# A minibinder against a Mammaliicoccus GAF domain-containing protein

Target sequence: MSNDFNFQEQLNQIRATYEYDFVGLAMSSEQSAPFHIKWRYVSGNLNHRYKNIVLRSGRGIAGIVIKSGKQITIQDMTNSPYQDQLFNYPIIQCEQLTALVAMPLWRQNRVCGVLLFGQRDNKPLPENDVTHFKRFGPFYGKDMINS

Starting binder: MLTKEEIEALYARSDRVTAEYEEWLRSGGAEDMSPEGARRSSRYGNEINQLLIKAARLERKRARQ

Predicted starting complex, target first:
């Protein structure tokens, strides 16, 4: 019996189509204690250190998105008013990101995942807006929830 | 100057703390809904992440030579 939605293949396709250096999918540990957030699927990763990252609500890029339910867009880390704190986020450091968009993914009226799109070497975010999903596998994007 | 050895030691320590966290989860931590369980989980995550950040910064500095 095959999987109906292939997260890894979809991340690979998004990265290639929209020309991001890095794409990642973080998921929360829904309804289990302790609550934690892990990067479950990645594409374009420099190494496998993302696997060790353990986030909680409000901590790290994914934790902030899950807590707030709001997208984070960072066009240029070096011009951000919070650059020192931003460089202290583990995914940014481990994958050497200099720009990113992180969007919430919804399931059953909760933010349960985060899709992150990142660039390295001060490359700009592409003009295409990949954050306008209605659905991503079992998840819904912001256009279903925040419109 | 033992920057390479320092980086490797930080990653090794992060790996050890990660293994401790995973064992704690398997031994009942994953079902521990108490405030103490939450604090312990936060301590693991904070230590793992800070070791990764420090190691990654040093590794990037070496790569720029």
């Amino acid at each position: 019996m095959s999987n109906d939605f292939n997260f890894q293949e979809q991340l690979n396709q998004i990265r290639a189509t929209y020309e991001y250096d890095f794409v990642g999918l973080a998921m929360s540990s829904e309804q289990s204690a302790p609550f934690h957030i892990k990067w479950r699927y990645v594409s374009g990763n420099l190494n496998h250190r993302y696997k060790n990252i353990v986030l909680r609500s409000g901590r790290g890029i994914a934790g902030i998105v899950i807590k707030s339910g709001k997208q984070i867009t960072i066009q240029d880390m070096t011009n951000s008013p919070y650059q020192d704190q931003l460089f202290n986020y583990p995914i940014i450091q481990c994958e050497q990101l200099t720009a990113l968009v992180a969007m919430p993914l919804w399931r059953q009226n909760r933010v349960c995942g985060v899709l992150l799109f990142g660039q390295r070497d001060n490359k700009p975010l592409p003009e295409n807006d990949v954050t306008h999903f209605k659905r991503f596998g079992p998840f819904y994007g912001k256009d279903m929830i925040n419109s | 100057m033992l920057t390479k050895e320092e980086i490797e030691a930080l990653y090794a320590r992060s790996d050890r703390v990660t293994a401790e966290y995973e064992e704690w989860l398997r031994s009942g931590g994953a079902e521990d809904m108490s405030p103490e369980g939450a604090r312990r989980s936060s301590r693991y995550g904070n230590e793992i992440n800070q070791l990764l950040i420090k190691a990654a910064r040093l590794e990037r500095k070496r790569a720029r030579q």

All structures and binding effects here are computed, not measured, and may be mistaken.

## Binder helix 2 along the target's surface

Round 1 makes the change Arg60Tyr, which, according to the prediction, leaves the binder far worse at holding the target. The arginine hydrogen-bonds to target Gln93 and rests against Gln96, while the tyrosine variant has no reliable bound position. A rigid ring may be unable to replace that flexible polar reach.

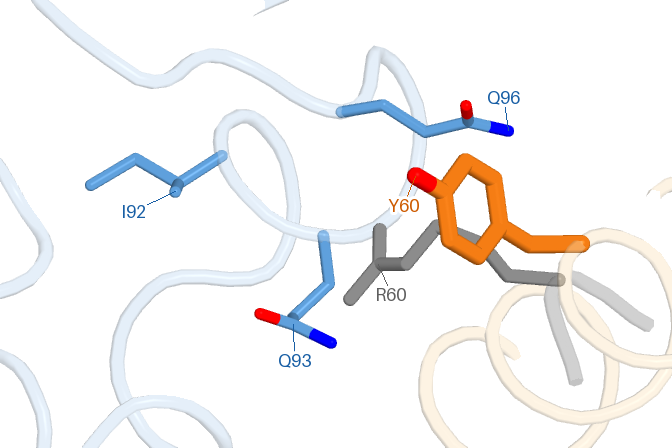
Arg60Tyr near target Ile92, Gln93 and Gln96, with the old side chain gray, the new one orange and target residues blue. These views use one predicted model apiece and draw its polar contacts as dashes; the text counts only contacts that most of the models share.

For the Ser41Asp and Asn46Asp variant in round 2, predicted binding improves. Binder position 41 trades contact with target Pro34 for a salt bridge and a backbone hydrogen bond to Arg56. Position 46, which only grazed target Arg59, now forms a salt bridge with it. Matching these arginines with acids probably helps, though neither change is tested alone. Both enter the parent sequence, on which later rounds build.

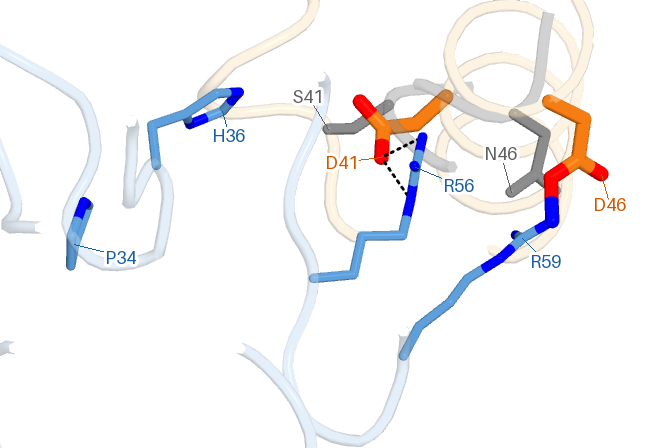
Ser41Asp and Asn46Asp with target Pro34, His36, Arg56 and Arg59.

Against the target, round 3's Leu52Phe variant is predicted to perform worse than the parent sequence. Leucine touches target Asn52 and Ile53, whereas the ring keeps Ile53, leaves Asn52 and reaches Arg49, Pro90 and Cys94. These broader contacts do not explain the decline, and leucine stays.

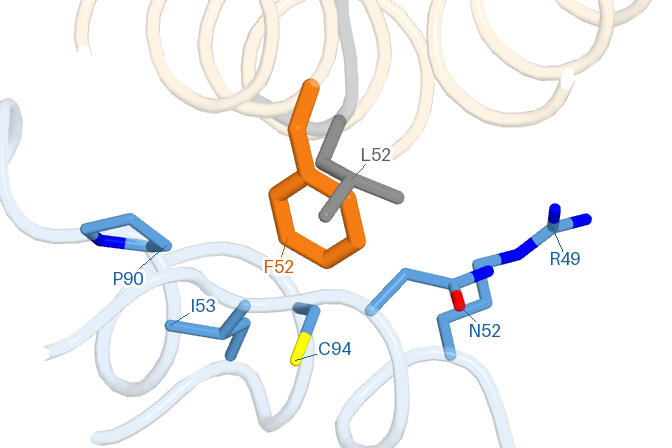
Leu52Phe with target Arg49, Asn52, Ile53, Pro90 and Cys94.

In round 4, the model says Gly45Gln greatly weakens the interface. The glycine lies just within reach of target Val54 and Arg56, and with glutamine the binder cannot be placed reliably. A polar amide may be hard to accommodate there.

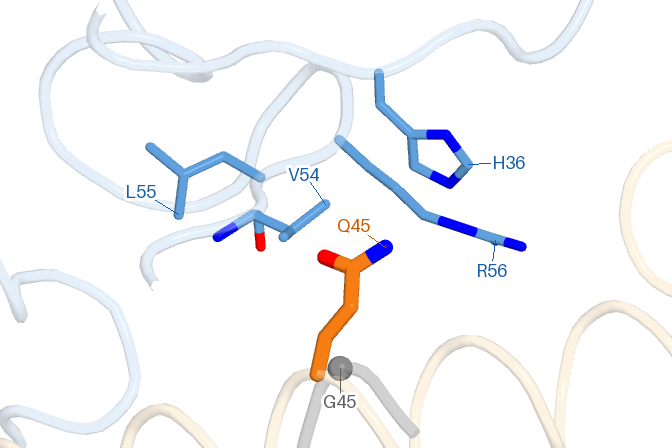
Gly45Gln with target His36, Val54, Leu55 and Arg56.

Round 5's Gly45Tyr is expected to leave affinity about the same. Tyrosine lies against target Val54, Leu55, Arg56 and Arg59. Binder Ser42 gains a hydrogen bond to target Arg59, while binder Leu25 loses touch with target His36. Bulk alone therefore seems not to be glutamine's problem. The parent sequence keeps glycine.

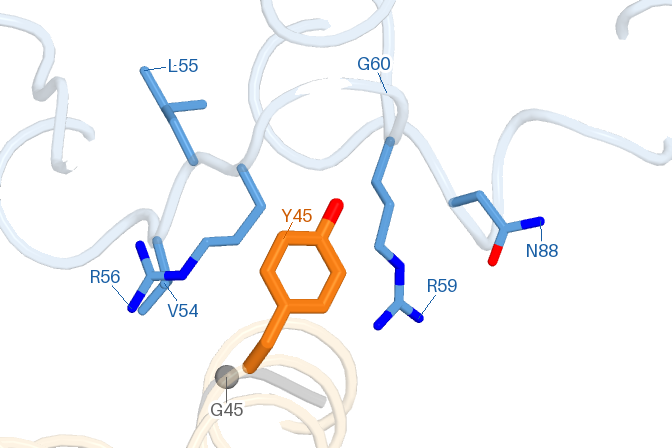
Gly45Tyr with target Val54, Leu55, Arg56 and Arg59.

Round 6 combines Asn49Val and Arg57Lys, and the prediction is a much poorer hold on the target. In the parent sequence, Asn49 hydrogen-bonds to the backbone of target Val54 and nestles against Val54 and Pro90, while binder Arg57 leans on target Gln93. The variant gives no dependable complex, and the effects of the changes cannot be separated.

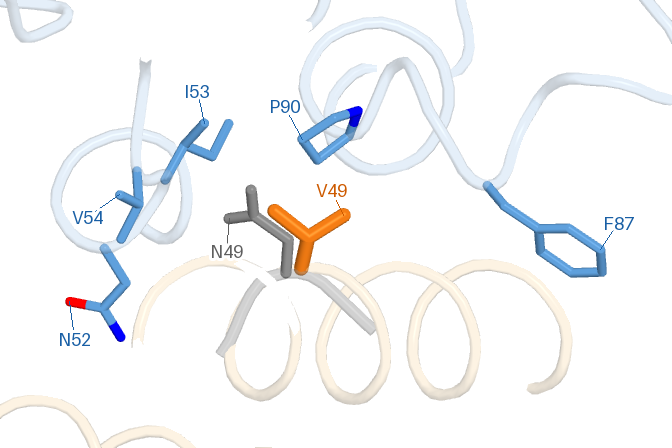
Asn49Val overlaid on the earlier pose, with target Ile53, Val54 and Pro90.

For the Asn49Ile variant in round 7, computed binding deteriorates sharply. No clear binding arrangement emerges. Isoleucine offers hydrophobic surface but cannot make asparagine's side-chain hydrogen bond to the target backbone, which suggests that this bond matters.

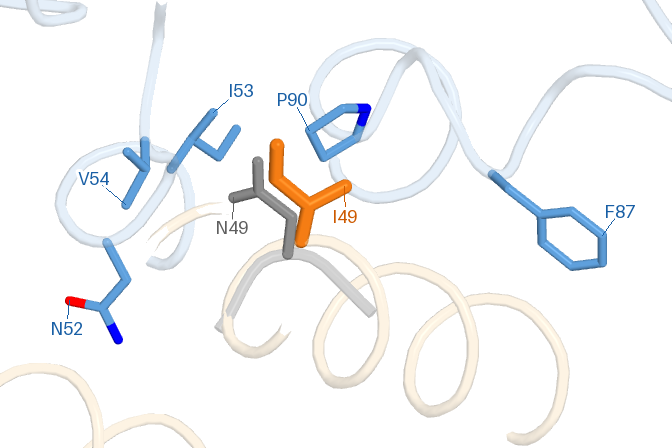
Asn49Ile overlaid on the earlier pose, with target Ile53, Val54 and Pro90.

The Asn49Tyr variant in round 8 is predicted to perform far worse than the parent sequence. Its placement is also uncertain. Tyrosine can hydrogen-bond, but its hydroxyl probably sits too far out to replace the short amide beside target Val54. Binder Asn49 stays.

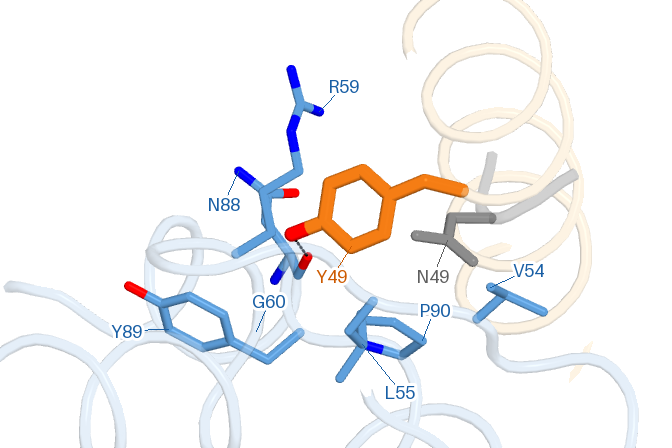
Asn49Tyr with target Val54, Asn88, Tyr89 and Pro90.

## Side chains facing target Val54

In round 9, the model says Ile48Tyr severely weakens the interface. The isoleucine, on helix 2, fits against target Asn52 and Val54, and the variant finds no convincing fit. The larger ring may crowd this patch, and it is not kept.

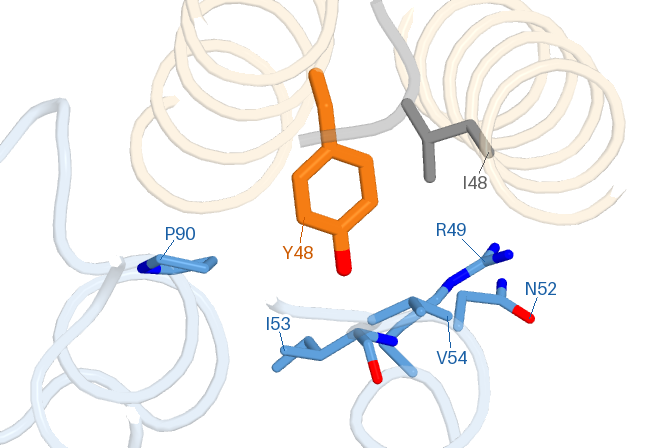
Ile48Tyr with target Asn52, Ile53 and Val54.

Round 10's Tyr21Lys is expected to lower affinity greatly. The tyrosine reaches from helix 1 to cover target Val54, and with lysine the complex is poorly defined. Losing the aromatic surface could be responsible, as could adding positive charge near target Arg56. Tyrosine remains.

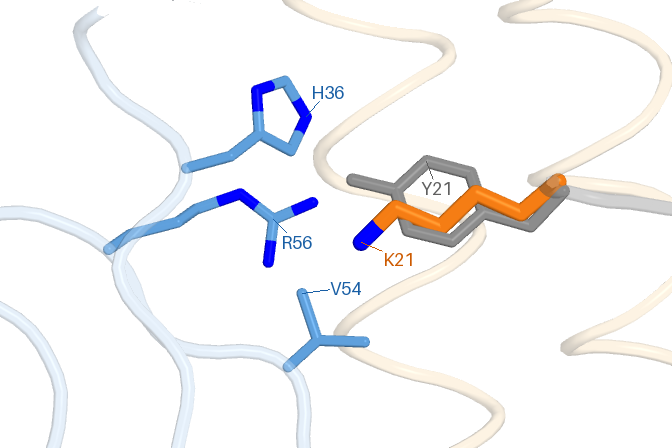
Tyr21Lys overlaid on the earlier pose, with target His36, Val54 and Arg56.

## Binder helix 1 beside target Arg49 and Asn52

According to the prediction, Tyr11Phe in round 11 makes the binder better at holding the target. Either ring lies against target Arg49, so the hydroxyl appears dispensable. Binder Glu59 also gains a salt bridge to that arginine, and binder Leu52 and Ala56 meet target Cys94, which may contribute. Phe11 joins the parent sequence.

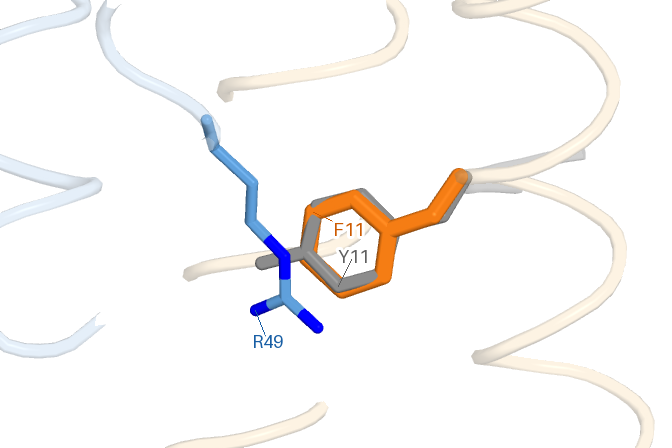
Tyr11Phe with target Arg49.

For the Phe11Trp variant in round 12, predicted binding improves. The partner is still target Arg49. Tryptophan's broad, electron-rich ring generally pairs well with arginine, a plausible reason for a gain without new partners. Trp11 is carried forward.

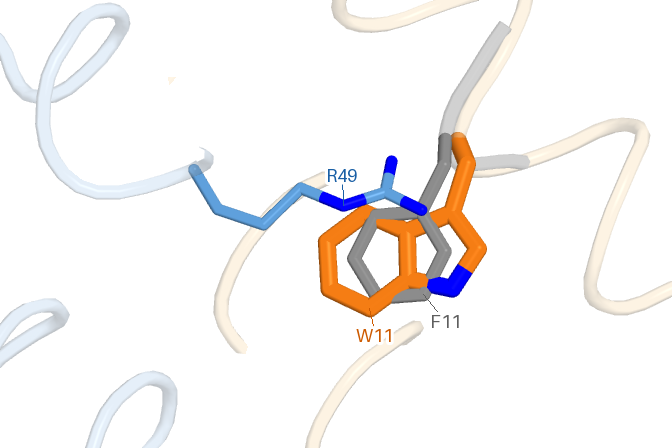
Phe11Trp with target Arg49.

Round 13's Ser14Asp variant is predicted to outperform the parent sequence. Serine hardly reaches target Asn52, whereas aspartate hydrogen-bonds to it. That bond appears to outweigh the contacts lost between binder Leu52 and target Asn52 and Ile53, and between the binder's own Ile53 and target Tyr89. Asp14 is adopted.

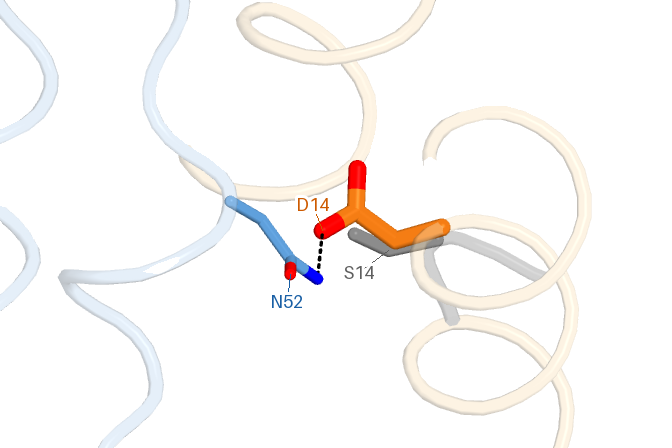
Ser14Asp with target Asn52.

## Binder helix 2 across target Asn52 to Arg59

In round 14, the model says Asp46Asn and Asn49Phe together greatly weaken the interface. The pair removes the charge that pairs with target Arg59 and the amide that bonds to the Val54 backbone, leaving no trustworthy placement. Earlier rounds suggest that losing binder Asn49 could suffice, but neither change is isolated here, and neither is kept.

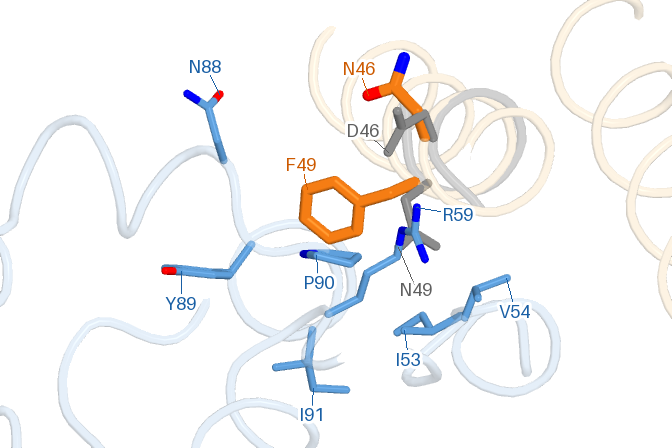
Asp46Asn and Asn49Phe overlaid on the earlier pose, with target Val54, Arg59 and Pro90.

Ile48Thr in round 15 is expected to lower affinity sharply. The smaller, more polar threonine loses target Val54 and only brushes Asn52. Despite some new contacts elsewhere, hydrogen bonds from binder Tyr21 to target Arg56 and from binder Arg60 to target Gln93 also disappear. Isoleucine, which stays, seems to help seat the wider interface.

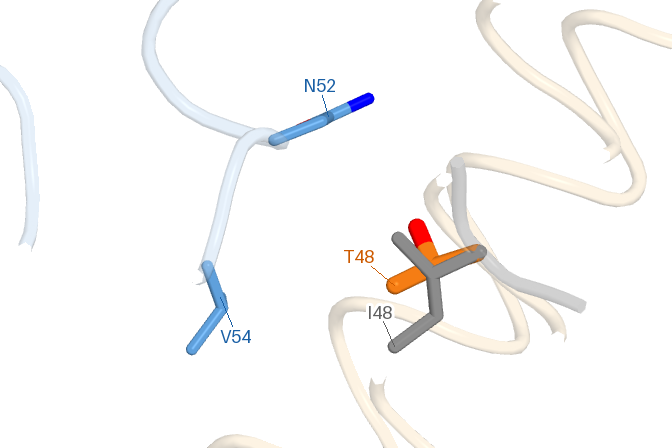
Ile48Thr with target Asn52 and Val54.

According to the prediction, round 16's Gly45Asn makes the binder worse at holding the target. Asparagine presses on target Val54, which glycine only skims, but binder Ile48 loses its contact there. Binder Tyr21 and Ser42 also lose their hydrogen bonds to target Arg56 and Arg59, respectively. The amide may unsettle its neighbors, and glycine is retained.

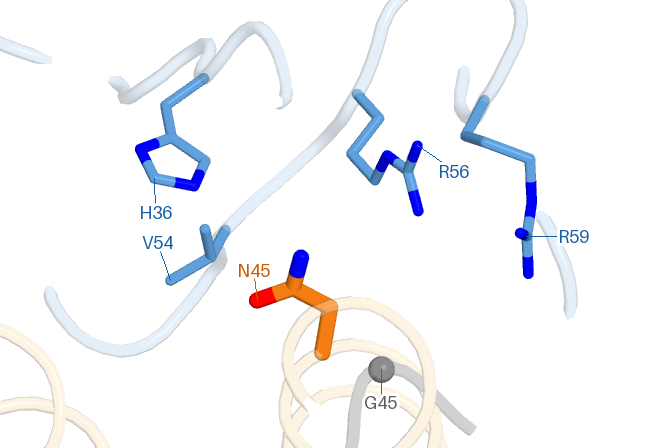
Gly45Asn with target His36, Val54, Arg56 and Arg59.

For the Ser42Trp and Ile48Gln variant in round 17, modelled binding deteriorates greatly. Tryptophan touches target Arg59 without serine's hydrogen bonds. Glutamine bonds to the backbone of target Asn52 but gives up isoleucine's packing, and binder Asn49 loses its bond to target Val54. Either change could be costly, and both are dropped.

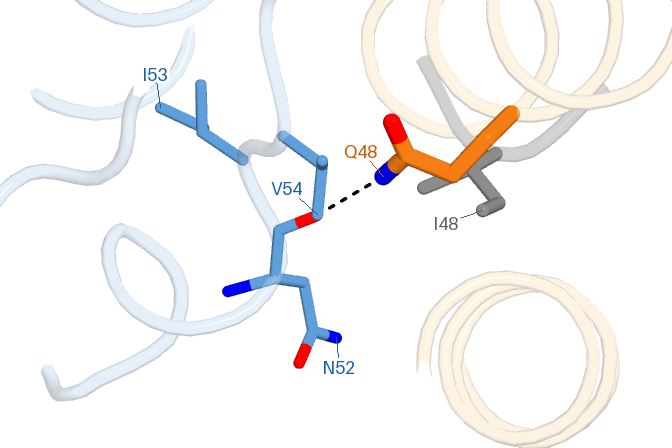
Ile48Gln with target Asn52, Ile53 and Val54.

Against the target, round 18's Leu52Tyr variant is predicted to perform far worse than the parent sequence. Leucine at this stage rests on target Pro90, and the variant has no well-defined position. Together with the phenylalanine result, this suggests that the site suits leucine better than an aromatic ring.

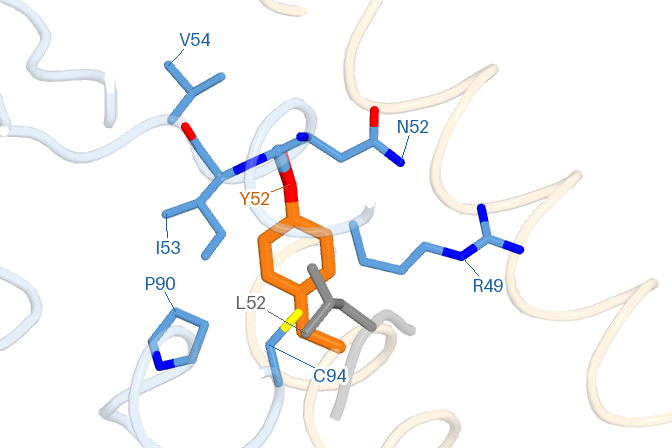
Leu52Tyr with target Arg49, Asn52, Ile53, Pro90 and Cys94.

In round 19, the model says Asp41Pro with Ile48Thr severely weakens the interface. No reliable complex results. Proline cannot keep aspartate's salt bridges to target Arg56 and Arg59 and may distort the helix. Its share is unclear, however, because Ile48Thr is already very damaging alone. The parent sequence is unchanged.

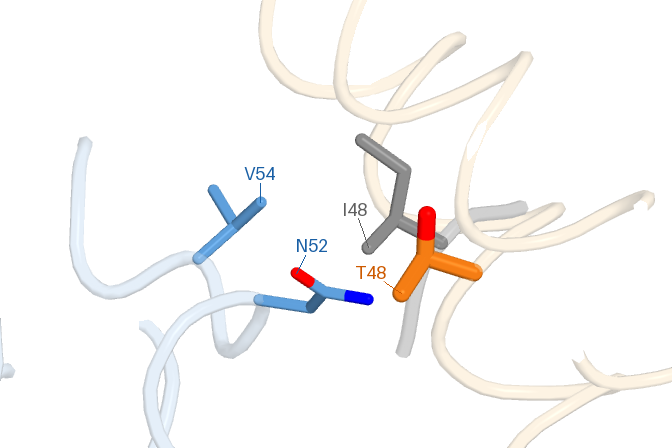
Ile48Thr overlaid on the earlier pose, with target Asn52 and Val54.

## The whole interface

The best design carries Tyr11Trp, Ser14Asp, Ser41Asp and Asn46Asp. It is predicted to bind far better than the starting binder, and its interface is modelled with confidence.

Final binder: MLTKEEIEALWARDDRVTAEYEEWLRSGGAEDMSPEGARRDSRYGDEINQLLIKAARLERKRARQ

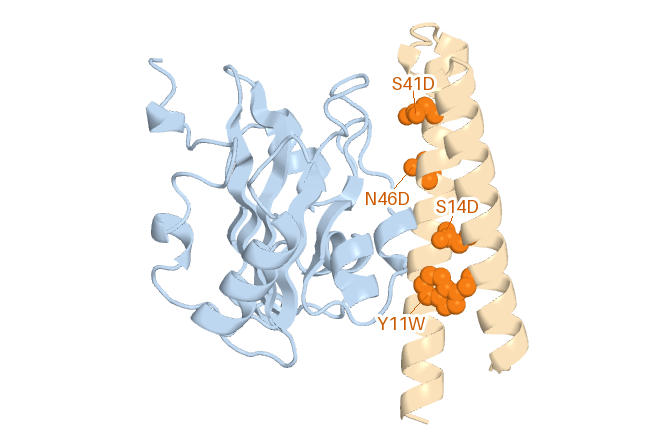
The final complex, with the target pale blue, the binder pale orange and side chains that differ from the start as orange spheres.

At the center of the interface, the predictions favor a short amide at binder position 49 to bond with the backbone of target Val54. Around it they favor the binder's Ile48 against target Asn52 and Val54, its aromatic Tyr21 over Val54, and its Leu52 beside target Pro90.

Farther out, they favor acids at binder positions 41 and 46 facing target Arg56 and Arg59, with hydrogen-bonding Ser42 alongside. They also favor a large aromatic ring at position 11 against target Arg49, aspartate at 14 for target Asn52, and arginine at 60 for target Gln93.

In the binder, the predictions argue against hydrophobic or aromatic replacements for Asn49, polar or bulky replacements for Ile48, rings at 52, lysine at 21 and tyrosine at 60. Glycine is enough at position 45, where tyrosine is tolerated without benefit and amide side chains are best avoided.